Antibody Fv design against a tetratricopeptide repeat protein

The target is a tetratricopeptide repeat protein from Erysipelothrix aquatica.

Target sequence: MNHFETEISQTRQLLESRAYNQAHHFVSQLIVQNPYAAIPQNLLAVVLDAMGDSELALIHFRIAWILEPQSRVVNYNLSLLDSHFRTKKYALTPADCAVEHTLSSVRLEKHGNVSIIVPIHRSPSLFNR

Starting Fv, numbered sequentially along each chain: VH: QVQLQQSGSELVRPGASVKLSCKASGYTFTDYDMHWVKQRPGQGLEWIGTINPYLGKTYYDEKFKNKATLTVDTSSSTAFMQLSSLTSEDSAVYFCTRSGSSDGDPDDGPYWGQGTLVTVSA VL: QAVVTQESALTTSPGETVTLTCRSSTGAVTKDYYANWVQEKPDHFFTGLIGDTTNRNPGVPARFSGSLIGHKAALTITGAQTEDESVYFCALEHRGRLVFGGGTKLTVL

Computed backbone of the complex, before any changes:
Amino acid sequence: MNHFETEISQTRQLLESRAYNQAHHFVSQLIVQNPYAAIPQNLLAVVLDAMGDSELALIHFRIAWILEPQSRVVNYNLSLLDSHFRTKKYALTPADCAVEHTLSSVRLEKHGNVSIIVPIHRSPSLFNR
Amino acid sequence: QVQLQQSGSELVRPGASVKLSCKASGYTFTDYDMHWVKQRPGQGLEWIGTINPYLGKTYYDEKFKNKATLTVDTSSSTAFMQLSSLTSEDSAVYFCTRSGSSDGDPDDGPYWGQGTLVTVSA
Amino acid sequence: QAVVTQESALTTSPGETVTLTCRSSTGAVTKDYYANWVQEKPDHFFTGLIGDTTNRNPGVPARFSGSLIGHKAALTITGAQTEDESVYFCALEHRGRLVFGGGTKLTVL
Repeated sequence: MNHFETEISQTRQLLESRAYNQAHHFVSQLIVQNPYAAIPQNLLAVVLDAMGDSELALIHFRIAWILEPQSRVVNYNLSLLDSHFRTKKYALTPADCAVEHTLSSVRLEKHGNVSIIVPIHRSPSLFNR
Repeated sequence: QVQLQQSGSELVRPGASVKLSCKASGYTFTDYDMHWVKQRPGQGLEWIGTINPYLGKTYYDEKFKNKATLTVDTSSSTAFMQLSSLTSEDSAVYFCTRSGSSDGDPDDGPYWGQGTLVTVSA
Repeated sequence: QAVVTQESALTTSPGETVTLTCRSSTGAVTKDYYANWVQEKPDHFFTGLIGDTTNRNPGVPARFSGSLIGHKAALTITGAQTEDESVYFCALEHRGRLVFGGGTKLTVL
């Protein structure tokens, strides 16, 4: 079973080194080798967004979502892409999804007897489509 | 020894265009983005735009998206910036500067060209 | 868009330690912003000093160091020299975009 653990690790190292062109090449070859896997598409989207191409990143996040609609990682990343945060940390693994750490970062706003969920980081975490 | 060598100064008429060059050496040209920067006295440094030589992708500050056009020639390791419809506001020194990275190369930090003076004179 | 803020001017004396700071309007400066420090010498001569927050370029004297202090990038000159009198810019790079601070004029008297 291929979980892409080594490939995710390599992509993370390249992103941390700002070797974006190498990351793009590496993940592009991973997609060629695994055209129906969602993880390579999610990796390419993260690389593209780090390079500043958010429009193309969205396309690849959506391709990943089509391939694996229940992916926690892909759904988390889609919710961040449309946020107003200038600094976003997209997830490469489920462990990167900071939602559980940010549950203390979500609060209820009371409007009379009605409560709504508000992200503490002031990002609208709701994601449309 | 990373080096960015820019083209010589330009004296141009209003309404004309000018194409500036930045020749890179001492590193793999396609591995790093190239930025272009404008400096006028008292205005500080303004980022104009960035080009990725690997993908050819360009990014512009909104102020410059209808003024500047960034290109590269990877066979000569040269970046270009064309400035169009020149006015007196375009009189400045223009720099190319290479992105830094952190992949462990001794020369990963930022490097700057020597600048090109553009004077737009009626 | 992000605004990057630096001290407009600082004065020090030879042998003293001085710290220049670089703050972003959008939040804390972290390693993700690849903070760079650049020295402008007379006649528009720019020399890269520090990349990736802490990494000195080759040939840059060891008295120059980069760090994160609190929520800001910082350039520290330990034992300032008269030749260090210059304008110092910080730049933050993120998603293919580069944002400069206004520059700090350092006077060494």

All structures and binding effects described here are computed predictions, not measurements.

1. What happens when heavy-chain p.Ser102Glu (CDR-H3) is paired with light-chain p.Arg95Lys (CDR-L3)? The starting design has no reliable pose, so neither residue has known contacts. Result: The pair ranks lower and is dropped. The pose remains uncertain, leaving the drop unexplained.

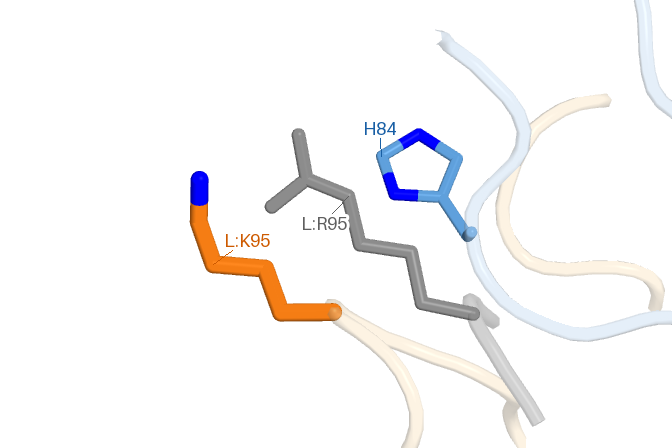
Light-chain p.Arg95Lys with target His84, the old binder overlaid on the new pose (old side chain gray, new orange, target blue). The close-ups each come from a single predicted structure, whose polar contacts are dashed; a bond that most other predictions lack is treated as absent in the text.

2. How does heavy-chain p.Tyr54His fare? This CDR-H2 tyrosine likewise has no assignable partners. Result: It underperforms the starting design in silico. No dependable pose emerges to suggest why.

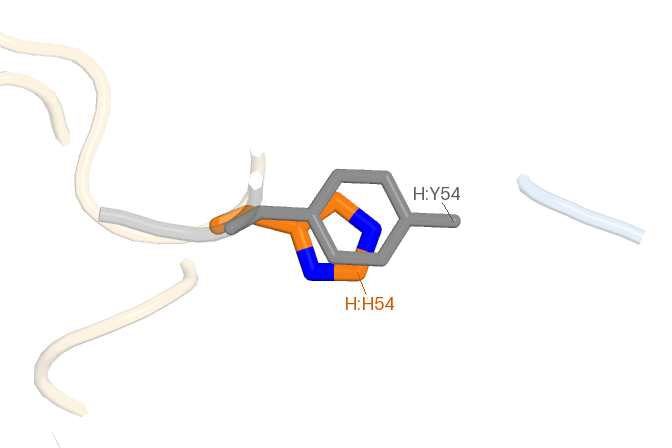
Heavy-chain p.Tyr54His, overlaid, with no target residue close enough to draw.

3. What about heavy-chain p.Ser99Ala (CDR-H3) together with light-chain p.Arg95Lys? Both old residues' contacts are unknown. Result: The pair ranks higher and becomes the running best. Lys95 lies against target Asp49 and Gly52, forming a salt bridge with Asp49, while Ala99 makes no consistent contact. The charge pairing may help anchor the binder, but neither mutation is tested alone, so neither can take the credit.

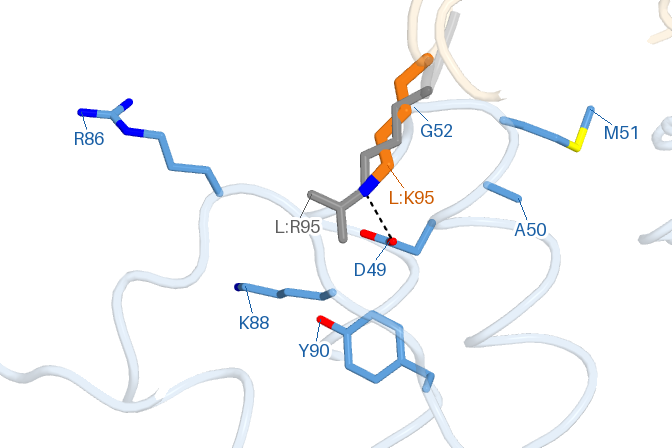
Light-chain p.Arg95Lys with target Asp49 through Gly52, Arg86, Lys88 and Tyr90.

4. What does light-chain p.Lys95Tyr do? The lysine bridges to target Asp49 and rests on Gly52. Result: Predicted affinity decreases sharply, and Lys95 stays. The pose becomes unreliable, probably because a neutral ring cannot replace the positive charge facing Asp49.

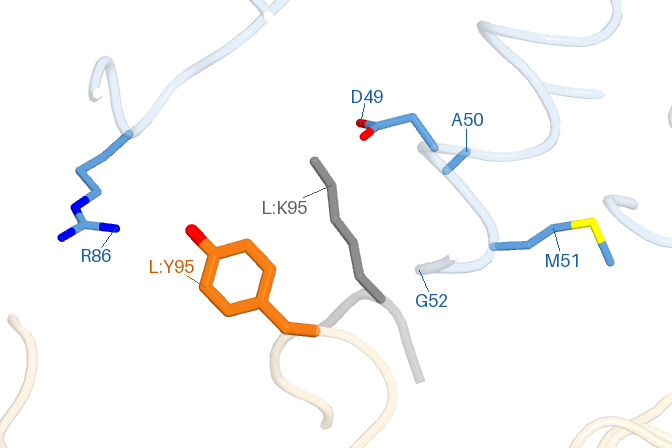
Light-chain p.Lys95Tyr with target Asp49 through Gly52 and Arg86.

5. Does heavy-chain p.Asp33Asn matter? This CDR-H1 aspartate has no persistent contact with the target. Result: The mutation is predicted to be beneficial and joins the running best. Asn33 has no persistent contact either, so the contacts do not explain the gain. Removing a negative charge may help indirectly.

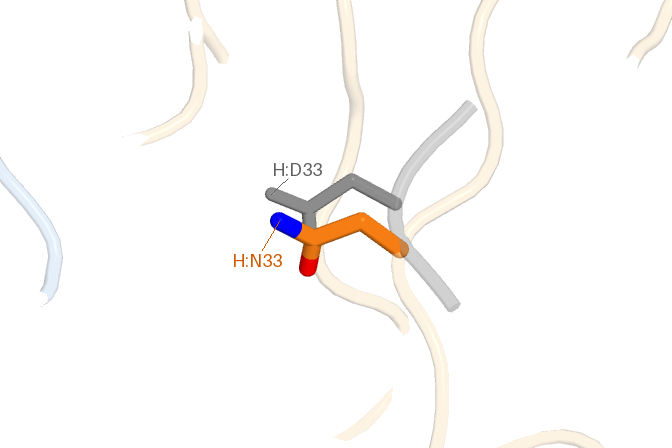
Heavy-chain p.Asp33Asn, with no target residue close enough to draw.

6. What is the effect of heavy-chain p.Tyr54Phe? The tyrosine now sits against target Asn21 and His24 and hydrogen-bonds to His25. Result: This variant comes out behind in the prediction, so Tyr54 remains. Phenylalanine keeps the packing but loses the hydrogen bond, suggesting that the hydroxyl contributes in this pose.

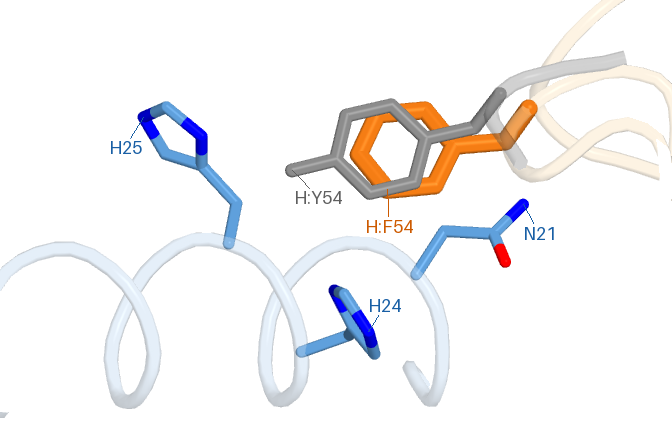
Heavy-chain p.Tyr54Phe with target Asn21, His24 and His25.

7. How does light-chain p.Gly96Ala compare? This CDR-L3 glycine only grazes target Met51. Result: Predicted affinity increases, and Ala96 is carried forward. Its own contact is just as slight, but heavy-chain Ser102 gains backbone-to-backbone hydrogen bonds with target Tyr20 and Asn21, and heavy-chain Asp103 settles against Gln22. A small methyl group may steady CDR-L3 and, indirectly, CDR-H3.

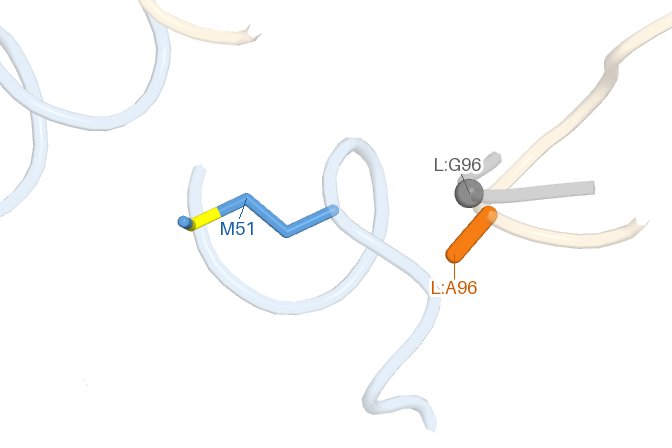
Light-chain p.Gly96Ala with target Met51.

8. What follows from heavy-chain p.Asn52Lys? This CDR-H2 asparagine hydrogen-bonds to target Asn21. Result: The design ranks much lower, and Asn52 is retained. No trustworthy pose remains. A long, charged side chain probably fits poorly where a short amide meets its partner.

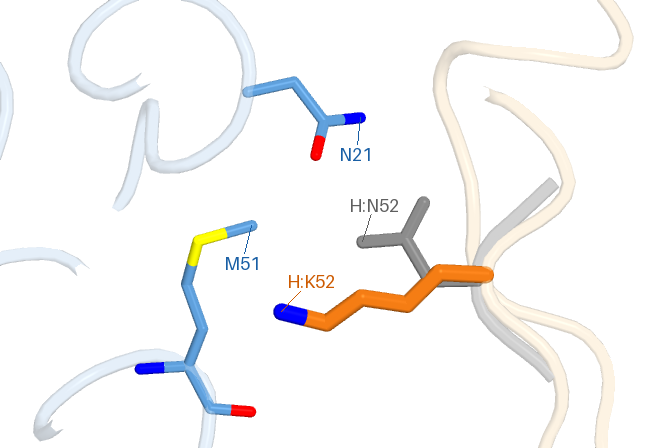
Heavy-chain p.Asn52Lys, overlaid on the earlier pose, with target Asn21 and Met51.

9. What does light-chain p.Ala96Ile bring? The alanine brushes target Met51. Result: The mutation is predicted to be strongly deleterious, so Ala96 stays. Isoleucine does pack against Met51, and light-chain Glu93 gains a salt bridge with target Arg18. However, heavy-chain Asp103 loses its packing against Asn21 and two hydrogen bonds to Gln22. The branched side chain may disturb the wider fit in a way that a methyl does not.

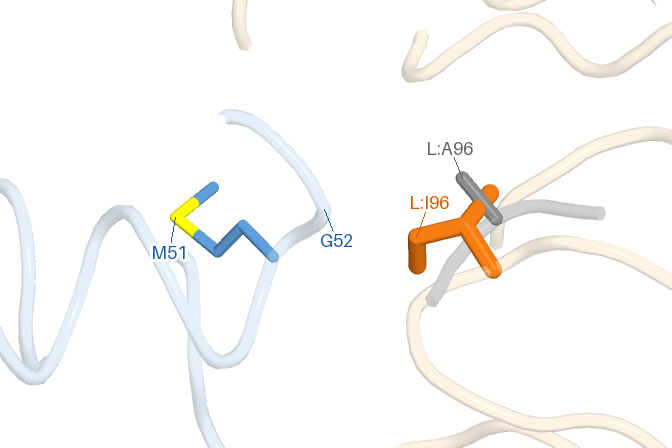
Light-chain p.Ala96Ile with target Met51 and Gly52.

10. How does heavy-chain p.Ser102Thr perform? The serine's backbone hydrogen-bonds to the backbone of target Tyr20 and Asn21. Result: The mutation is predicted to be neutral, and Ser102 is kept. Threonine preserves both bonds and adds another to Asn21, with no clear benefit. This position probably works mainly through its backbone, which both small residues present similarly.

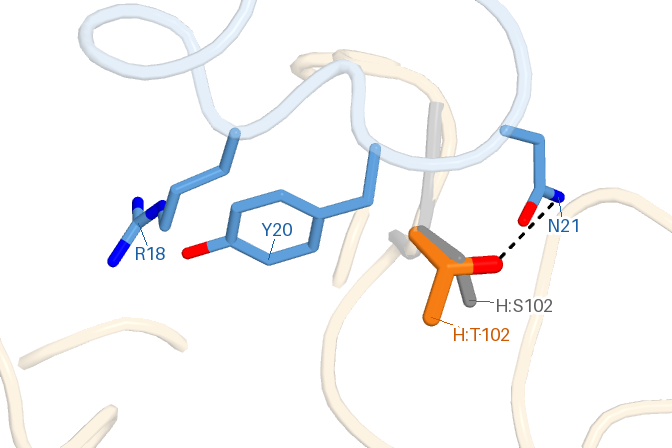
Heavy-chain p.Ser102Thr with target Arg18, Tyr20 and Asn21.

11. Where does light-chain p.Lys95Asn lead? Lys95 still contacts target Gly52 and pairs with Asp49. Result: The variant falls far behind in the prediction and is discarded. Its pose is uncertain. Asparagine is polar, but probably lacks both the reach and the charge to engage Asp49.

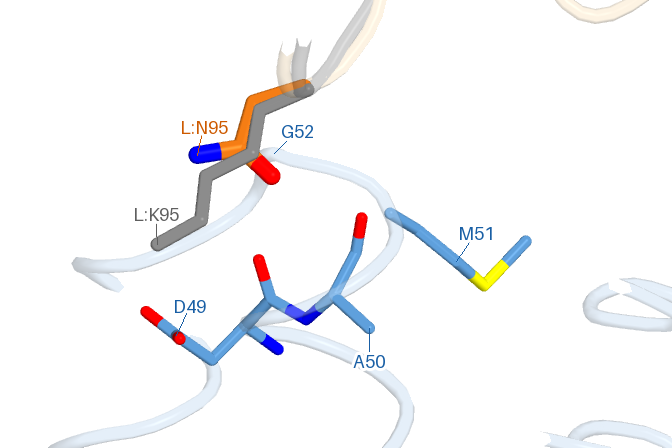
Light-chain p.Lys95Asn, overlaid on the earlier pose, with target Asp49 through Gly52.

12. And light-chain p.Lys95Gly? This step removes the side chain that meets target Asp49 and Gly52. Result: It underperforms badly in silico, and the running best is unchanged. Glycine only skims target Ala50, Met51 and Gly52, while heavy-chain Tyr59 gains packing against Asp53. Tyrosine, asparagine and glycine all lack the positive charge, making the lost salt bridge their likeliest shared problem.

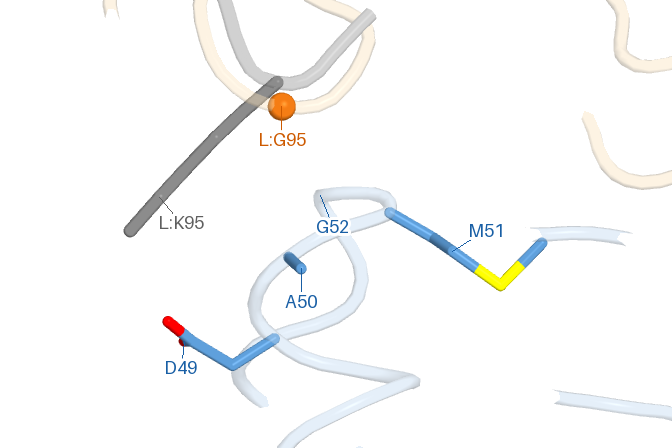
Light-chain p.Lys95Gly with target Asp49 through Gly52.

13. What happens with heavy-chain p.Asp103Tyr? This CDR-H3 aspartate lies against target Asn21 and Gln22 and hydrogen-bonds to Gln22 through both backbone and side chain. Result: It outperforms the running best in silico and replaces it. The pose shifts, with Tyr103 resting on target Ala19. Heavy-chain Ser102 trades its backbone bonds to Tyr20 and Asn21 for a backbone bond and packing with Ser17, and heavy-chain Tyr54 gains packing against His24. The benefit may come from the ring covering a small nonpolar residue, from the rearrangement, or from both.

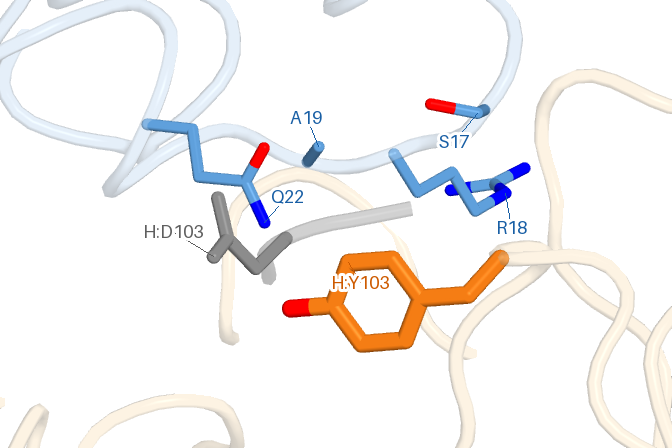
Heavy-chain p.Asp103Tyr, the old binder overlaid on the new pose, with target Ser17, Arg18, Ala19 and Gln22.

14. How does heavy-chain p.Lys57Tyr fare? This CDR-H2 lysine forms a salt bridge with target Asp53. Result: Predicted affinity decreases, so Lys57 remains. The ring makes only glancing contact with target His24, Leu48, Met51, Asp53 and Leu56. Heavy-chain Tyr59 gains packing against Met51, while Tyr54 loses it against His24. These light contacts apparently cannot make up for the charge pair.

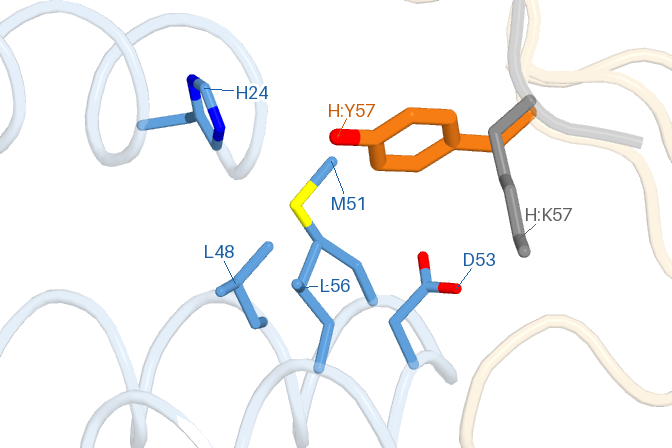
Heavy-chain p.Lys57Tyr with target His24, Leu48, Met51, Asp53 and Leu56.

The best design overall comes from step 13. It carries heavy-chain p.Asp33Asn, p.Ser99Ala and p.Asp103Tyr with light-chain p.Arg95Lys and p.Gly96Ala. It ranks far higher than the start, and its interface is confidently predicted.

Final sequence: VH: QVQLQQSGSELVRPGASVKLSCKASGYTFTDYNMHWVKQRPGQGLEWIGTINPYLGKTYYDEKFKNKATLTVDTSSSTAFMQLSSLTSEDSAVYFCTRAGSSYGDPDDGPYWGQGTLVTVSA VL: QAVVTQESALTTSPGETVTLTCRSSTGAVTKDYYANWVQEKPDHFFTGLIGDTTNRNPGVPARFSGSLIGHKAALTITGAQTEDESVYFCALEHKARLVFGGGTKLTVL

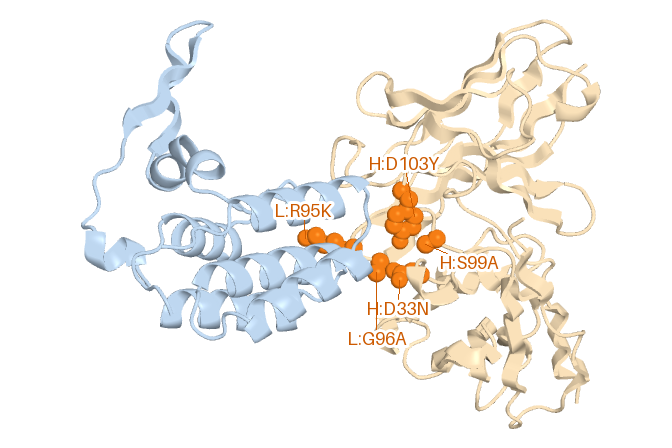
The final complex, target pale blue and binder pale orange, with side chains that differ from the start as orange spheres.

What does this target want from a binder? The predictions favor lysines facing its two aspartates: light-chain Lys95 at Asp49 and heavy-chain Lys57 at Asp53. At target Asn21 and His24, they favor a short amide at heavy-chain 52 and tyrosine at heavy-chain 54, although the earlier bond to His25 is absent from the final pose. Heavy-chain Thr30, Leu55 and Tyr59 add contacts around target Asn21, His24, Met51 and Gly52, but are never varied.

Along target Ser17 through Ala19, the favored arrangement is a small backbone-bonding residue at heavy-chain 102 and tyrosine at heavy-chain 103. Heavy-chain Ser101 and light-chain Lys31, Asp32 and Tyr34, also never varied, contact target Arg18. Alanine is preferred at light-chain 96, and asparagine over aspartate at heavy-chain 33. The predictions argue against uncharged replacements for either salt-bridging lysine, lysine at heavy-chain 52, and branched bulk at light-chain 96, even when it adds local contact.